# Fitting a nanobody to a TNase-like domain

This site asked a binder to satisfy opposite charges while covering a small nonpolar patch. The target, a TNase-like domain-containing protein from the Cyanobacteriota/Melainabacteria group, presented a lysine-rich helix bearing an exposed glutamate, beside a strand with backbone groups available for hydrogen bonding. All structures and outcomes here came from a model's predictions of each variant's interface, and none was measured.

Target sequence: MKKFLIIVLTMFLNLSAFASERVQVTLSRIYDGDTIEVINEQNVKENIRLIGIDCFETKEIHRAYTQAYKNKMSIEEVTAKGVQQKKALVKLFETNNKKHLYLLRQGKDAYGRTLGIIYLGRLNINQYMLKSGNAMEYVYIKQ

Starting nanobody (VHH) sequence: DVQLQASGGGSVQAGGSLRLSCVASQNISDFLFMGWYRQVPGSQRERVALIFDDVTLYAGSVEGRFTISRDNAKNSIYLQMNNLKPEDSAVYYCRAYDNNDYWGQGTQVTVSS

Here is the predicted structure of the unmutated complex.
């Protein structure tokens, strides 16, 4: 009876930890329109890839040339669009800087970045970037 | 506590130029962003220009005429204001943000026709 109660309490405490999926974080950096750095609930820097959206590269790196080819754009058009998308995200954070920032983790990508949804108060910024035309839809098919 | 000292305001005729300066009491590389905002009586403060990492943003009404810049060695940001219009008349405030919000006292800019 007492050993059963201890096991249930331990499982309940672990379930409570799982139930706390959305965590308050602090913005540390914006890399581009779909990638940010936060200071997480453990006071550690964490890179967040905004799940469900994709943005153009801001610099002339290999992926930017791939995007140029795939989208029938010049490299200059790709990087200019990437900068515009980054500026939109910066503006969103600056305009809402008094709102609390929340992270909902959705896993990790192949590069070890946290795939996540970011909320500014009640605003889902992944969806905002998509609906405002400042990001493209990225369909992630997870097995 | 962080202190921001804004200066460089004054009176100028339309088409003229002014340069605003804002000196911070600490290393400005520690801020997430800094910027210039302006306010006319009866209105809310509006963003004029912002520096955020390697990004600058401008209000549409000032783009091409105003330039924000940063000098980390002097712990300062600047606003070069060219081709000034009467509509640019306002109190201009310097702002810095590091998850706490800091404001300077403001400097008056008056542009006459």
């Amino acid at each position: 009876m007492k050993k059963f109660l201890i096991i249930v309490l331990t499982m309940f405490l672990n379930l409570s930890a799982f139930a706390s999926e959305r965590v308050q974080v602090t913005l540390s950096r914006i890399y581009d329109g779909d990638t940010i750095e936060v200071i997480n609930e453990q006071n550690v820097k964490e890179n967040i890839r905004l799940i469900g959206i994709d943005c153009f590269e801001t610099k002339e790196i290999h992926r930017a040339y791939t995007q140029a080819y795939k989208n029938k754009m010049s490299i200059e058009e790709v990087t200019a669009k990437g900068v515009q998308q980054k500026k939109a995200l910066v503006k969103l954070f600056e305009t809402n800087n008094k709102k609390h920032l929340y992270l909902l983790r959705q896993g990790k990508d192949a590069y070890g970045r946290t795939l996540g949804i970011i909320y500014l108060g009640r605003l889902n910024i992944n969806q905002y970037m998509l609906k405002s035309g400042n990001a493209m839809e990225y369909v992630y098919i997870k097995q | 506590d962080v202190q921001l000292q804004a200066s460089g305001g004054g009176s100028v005729q339309a088409g003229g130029s002014l340069r605003l300066s804002c000196v911070a009491s600490q290393n400005i590389s520690d801020f997430l962003f800094m910027g210039w905002y302006r306010q006319v009586p009866g209105s809310q403060r509006e963003r004029v220009a912002l520096i955020f990492d390697d990004v600058t943003l401008y209000a549409g009404s000032v783009e091409g005429r105003f330039t924000i810049s940063r000098d980390n060695a002097k712990n300062s940001i600047y606003l070069q204001m060219n081709n000034l219009k009467p509509e640019d008349s306002a109190v201009y405030y310097c702002r810095a943000y590091d998850n706490n919000d800091y404001w300077g006292q403001g400097t008056q800019v008056t542009v006459s026709s």

Numbering ran sequentially along each chain, without an antibody scheme. Every change was in the binder, and each mutant was built on and compared with the current lead.

## CDR2 against the helix

The first mutant was T56N+L57I. Binder T56 had only grazed target K87, while L57 lay against target K87 and K91. The pair ranked better and became the current lead. N56 formed a backbone hydrogen bond to K87, I57 additionally reached target V90, and binder R47 no longer sat near the like-charged K91. A closer fit to the helix may explain the gain, though neither change was tested alone.

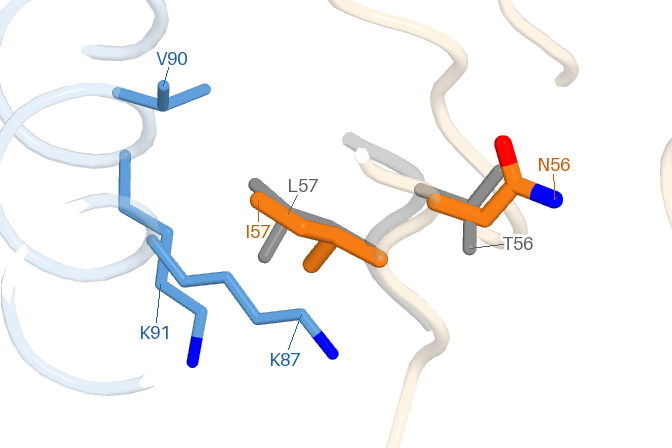
T56N+L57I beside target K87, V90 and K91, with old side chains in gray, new ones in orange and target residues in blue. Here and below, any dashes link polar atoms that lie close in one sampled model; the discussion ignores those that don't recur across predictions.

## The loops beside the strand

In L32W+F52A, the old leucine had touched target L27, and the phenylalanine target I30 and V90. The ranking hardly moved, so the current lead stayed. W32 reached target L27, I30 and F93, while A52 kept only V90. The tryptophan may have made up for the missing ring at I30.

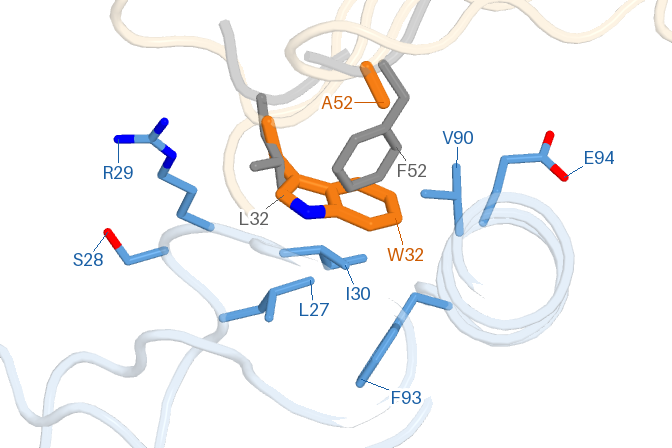
L32W+F52A among target L27, I30, V90 and F93.

S29N+L32W replaced a serine with no lasting target contact and the leucine beside target L27. The calculation strongly disfavored it. The binder could not be placed reliably, leaving no contacts to explain the drop.

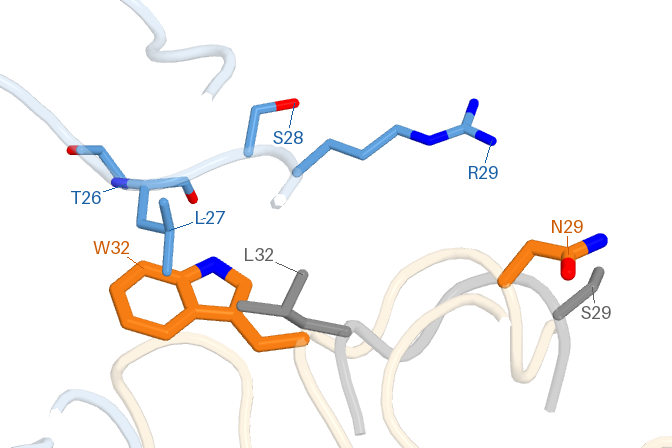
S29N+L32W along target T26 to R29.

L32W+Y97L altered the same leucine and a CDR3 tyrosine that rested on target N97 and hydrogen-bonded to its backbone. This mutant ranked far worse. W32 gained a hydrogen bond to the backbone of target L27, but binder N99 lost its own, and L97 touched N97 without bonding to it. The polar losses may have outweighed the gain in this setting.

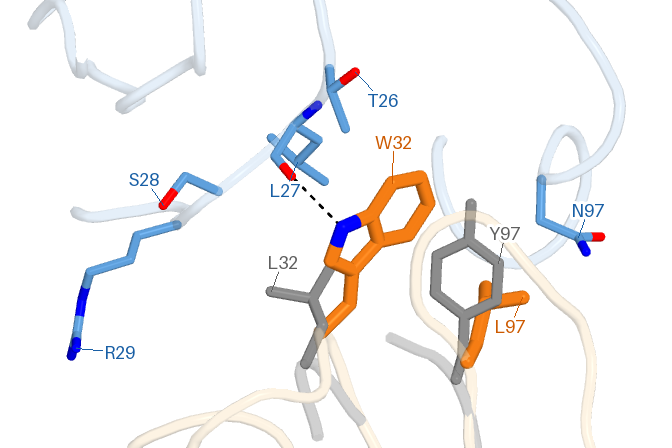
L32W+Y97L with target T26 to R29 and N97.

Y97L+N99Q changed the residues bonded to the backbones of target N97 and L27, respectively. It was expected to hurt binding. L97 still touched N97 and Q99 lay against target T26, but neither hydrogen bond survived, a plausible cost when nothing replaced them.

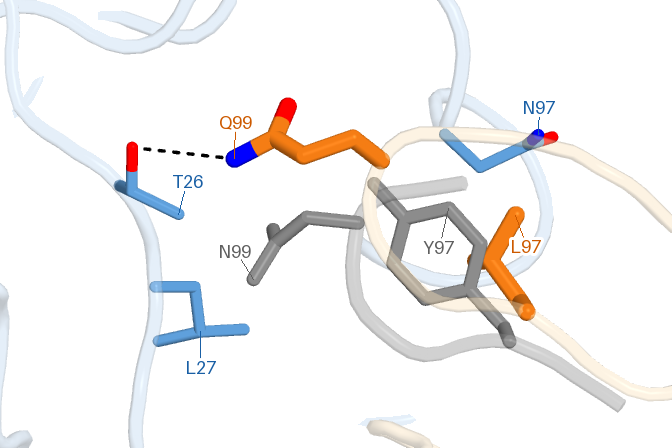
Y97L+N99Q near target T26, L27 and N97.

## The end of the helix and its surroundings

L50S+R95Y replaced a leucine resting on target E94 and an arginine that formed a salt bridge with E94 and a hydrogen bond with target N97. The mutant ranked far worse. S50 hydrogen-bonded to E94 and Y95 to N97, but the salt bridge vanished, as did the bonds from binder Y37 to E94 and binder D101 to N97. Removing a positive partner of the glutamate probably contributed.

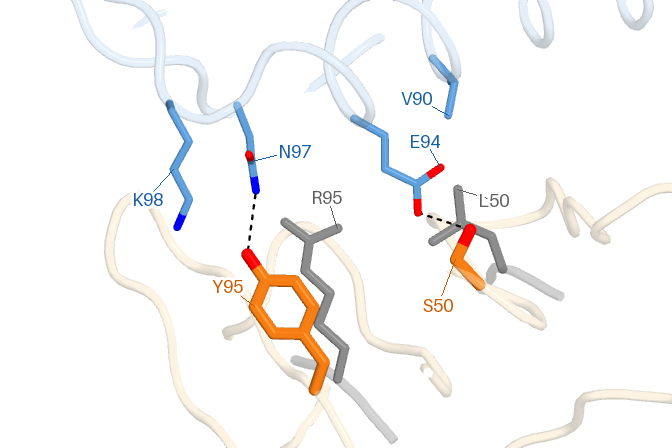
L50S+R95Y around target V90, E94, N97 and K98.

In F31Y+L32W+Y97L, F31 had no persistent partner, L32 touched target L27, and Y97 bonded to target N97. The combination was heavily disfavored against the current lead. No dependable binding mode emerged, so the cause remained unclear.

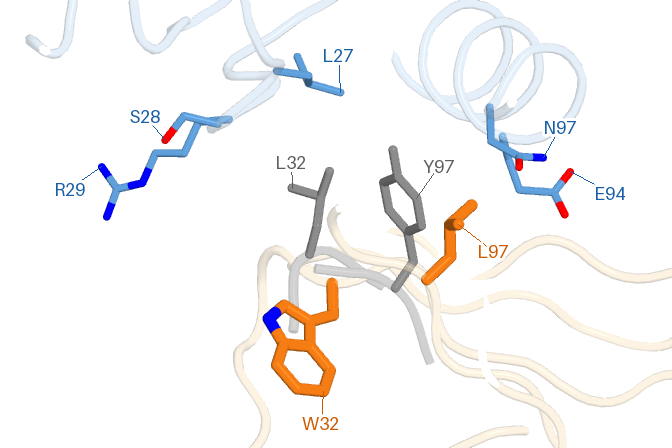
L32W and Y97L with target L27 to R29, E94 and N97.

L50G+N99R exchanged the leucine against target E94 and the asparagine bonded to target L27. It was expected to hurt greatly, and the binder's position became uncertain. Glycine offers no side chain for packing, and arginine may have been too long for the strand edge, but their effects were not separated.

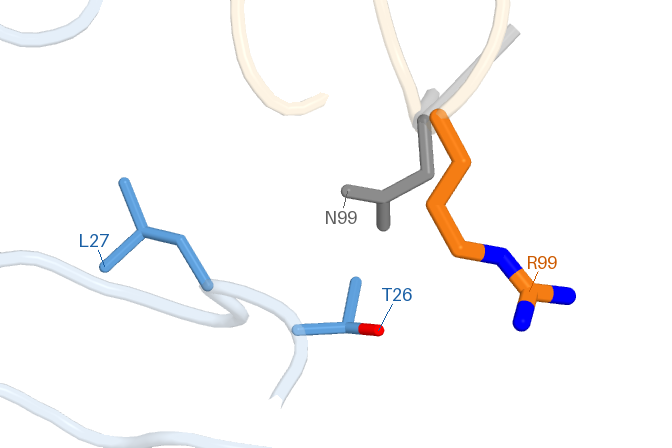
N99R beside target T26 and L27.

L32H+D101N involved the leucine on target L27 and an aspartate hydrogen-bonded to target N97. It ranked far below the current lead and gave no trustworthy complex. The lost nonpolar surface or the lost charge could have mattered.

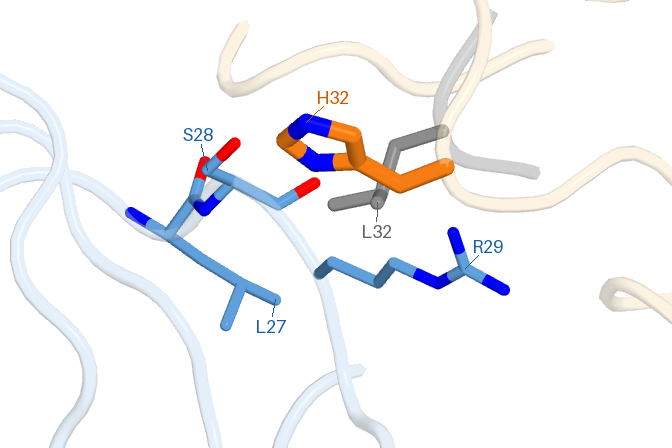
L32H beside target L27, S28 and R29.

With L50F+D101R, larger side chains replaced those meeting target E94 and N97. The calculation disfavored this sharply and settled on no clear arrangement. Crowding near E94 or a positive charge near target K98 were possible causes.

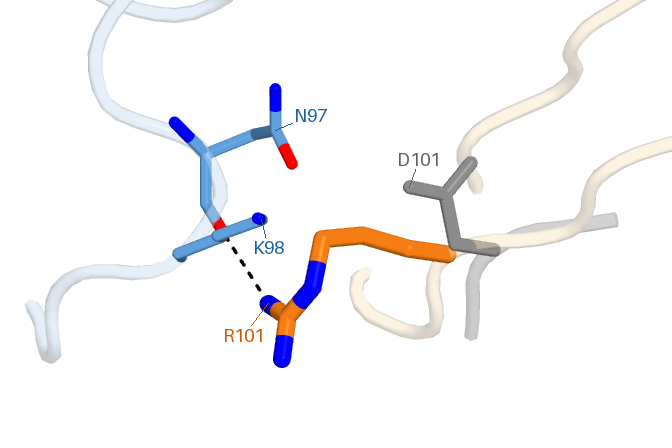
D101R beside target N97 and K98.

R95M+Y97I changed the arginine linking target E94 and N97 and the tyrosine bonded to the N97 backbone. The result ranked much worse. Its contacts could not be assigned, but neither new side chain can form a salt bridge, again suggesting a role for the charge of R95.

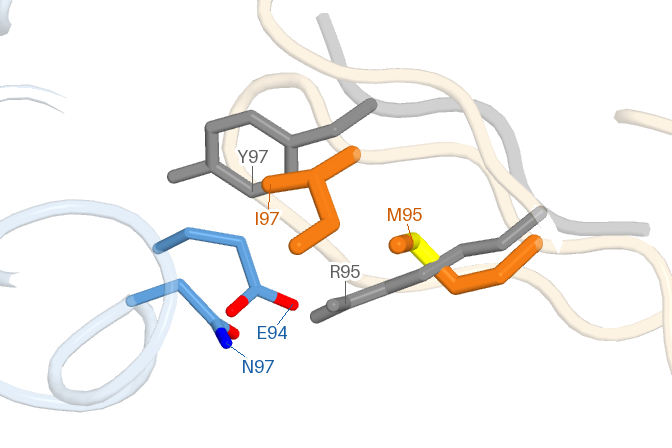
R95M+Y97I near target E94 and N97.

## Between strand and helix

L32H+D101E returned to the binder residues touching target L27 and bonding to target N97. It was strongly disfavored. H32 lay against target L27 and S28 and hydrogen-bonded to their backbone, while E101 only brushed N97 and target K98. Because glutamate kept the charge, the shorter reach of aspartate may have mattered, although H32 could also have been responsible.

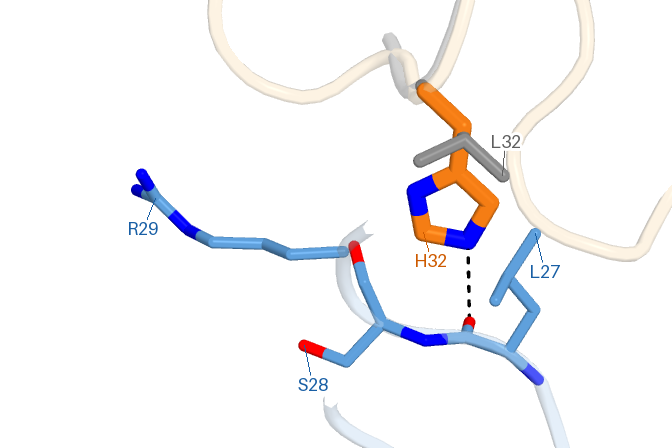
L32H along target L27, S28 and R29.

In F52A+N99Q, the phenylalanine had covered target I30 and V90, and the asparagine had bonded to the backbone of target L27. The calculation favored this mutant, which became the current lead. A52 retained V90, and Q99 preserved the backbone bond. These contacts did not explain the gain, though removing the ring may have let neighboring loops settle differently.

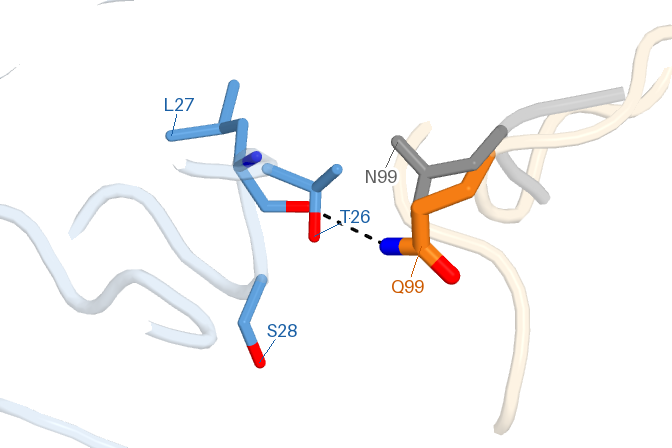
N99Q beside target T26, L27 and S28.

F33G+L50S+N56F changed F33 and L50, both against target E94, and N56, with its backbone bond to target K87. It ranked about level and was not kept. G33 lost steady contact, F56 barely reached K87, binder Y37 lost its bond to E94, and binder A52 and I57 left target V90. New contacts may have compensated: S50 bonded to E94, binder R95 bonded to its backbone, binder Y97 leaned on it, and binder V55 reached V90.

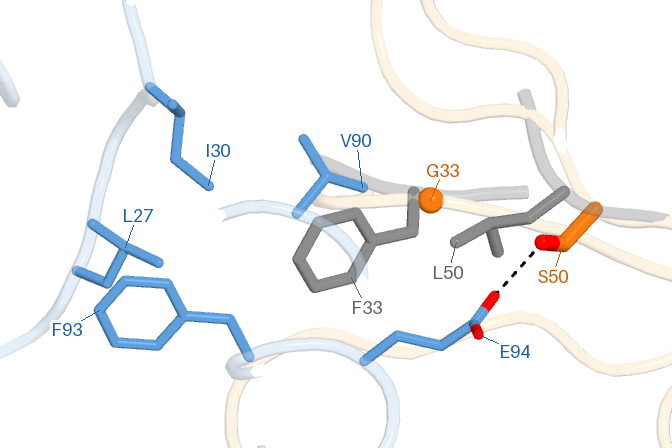
F33G and L50S among target L27, I30, V90, F93 and E94.

## The acidic tip of CDR2

D53L+D54L replaced aspartates that formed salt bridges with target K86. This was expected to hurt severely. No reliable placement was found, probably because leucines cannot pair with this positively charged patch.

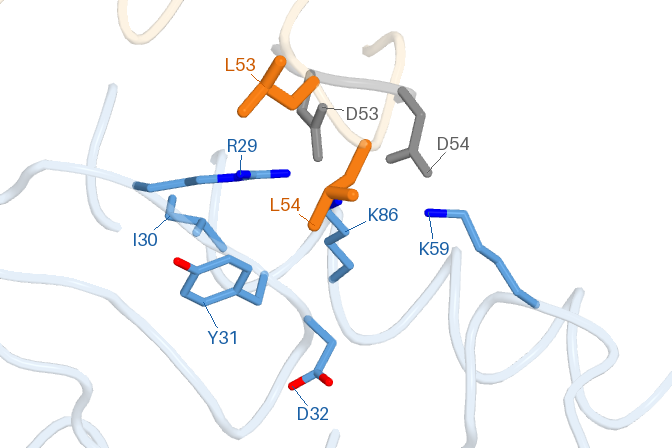
D53L+D54L, laid onto the earlier design's pose, near target R29, K59 and K86.

## CDR1 and CDR3 around target L27 and N97

F31Y+L32W+Y97L was then made on the current lead, now carrying A52 and Q99. F31 had no steady partner, L32 touched target L27, S28 and R29, and Y97 rested on target N97. The mutant ranked better and was carried forward. Y31 still made no lasting contact, W32 bonded to the L27 backbone and touched L27 and N97, and L97 met target E94 and N97. Binder D98 and N100 gained backbone hydrogen bonds to N97 and binder D101 reached target K98, although Q99 lost its bond to L27.

The same changes had ranked far worse alongside F52 and N99, so their effect depended on the background. The smaller A52 may have left room for tryptophan, and Y97 by now had no hydrogen bond to lose.

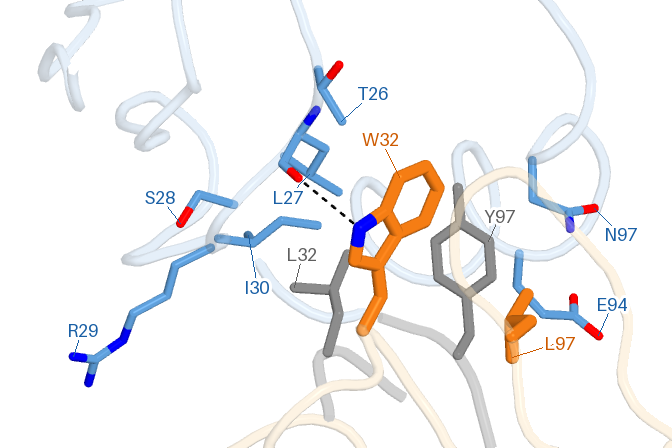
L32W and Y97L with target T26 to I30, E94 and N97.

W32L+I57L restored the original leucines where W32 had spanned target L27 and N97 and I57 had touched target K87, V90 and K91. It ranked far worse. L57 kept the same partners, whereas L32 touched L27 and target R29 without the backbone bond. Binder Q99 gained target T26, but binder L97 left target E94, and D98 and N100 lost their bonds to N97. This pattern pointed to the loss of W32, though that change was not isolated.

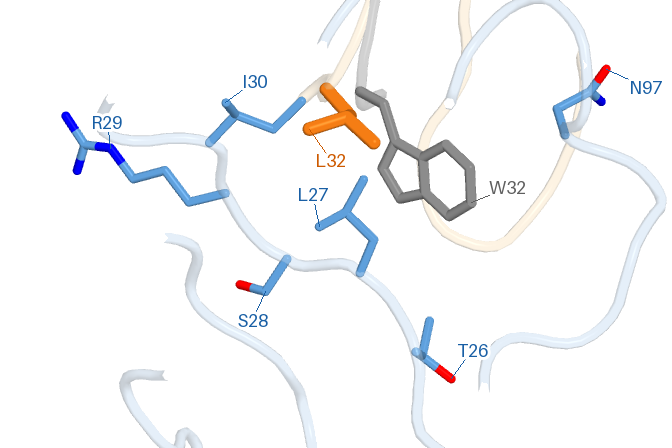
W32L with target T26 to I30 and N97.

## The whole interface

The best design carried F31Y+L32W+F52A+T56N+L57I+Y97L+N99Q. It ranked far better than the start, and its interface was predicted with confidence.

Final sequence: DVQLQASGGGSVQAGGSLRLSCVASQNISDYWFMGWYRQVPGSQRERVALIADDVNIYAGSVEGRFTISRDNAKNSIYLQMNNLKPEDSAVYYCRALDQNDYWGQGTQVTVSS

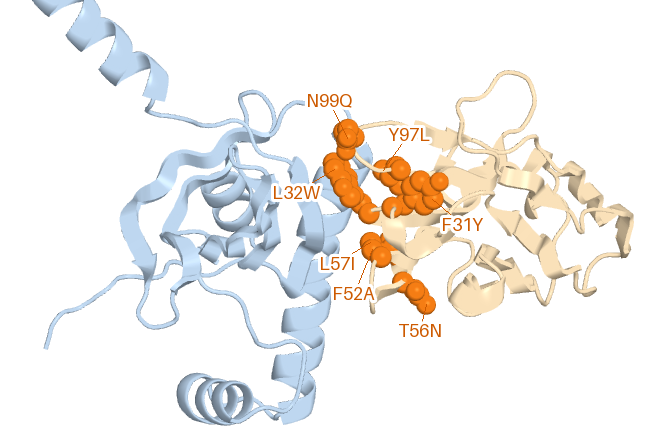
The final complex, with the target in pale blue, the binder in pale orange and side chains that differ from the start as orange spheres.

The predictions favored a binder that matched both of the target's charges. Acidic D53 and D54 faced the patch of target R29, K59 and K86, and D101 paired with target K98. Basic R47 and R95, with the hydroxyl of Y37, engaged target E94. Nonpolar F33, L50, V55 and I57 covered the helix, although changes at 33 and 50 were tolerated in one combination.

Across target L27 and N97, the calculation preferred tryptophan at binder position 32 and leucine at 97, with backbone bonds from CDR3 to N97, but only in a design carrying the small A52 together with Q99. It disfavored mutants that combined W32 with F52, put histidine at 32, made positions 53 and 54 nonpolar, or replaced R95 or D101. Because every mutant carried several changes, these preferences applied most securely to the combinations tested.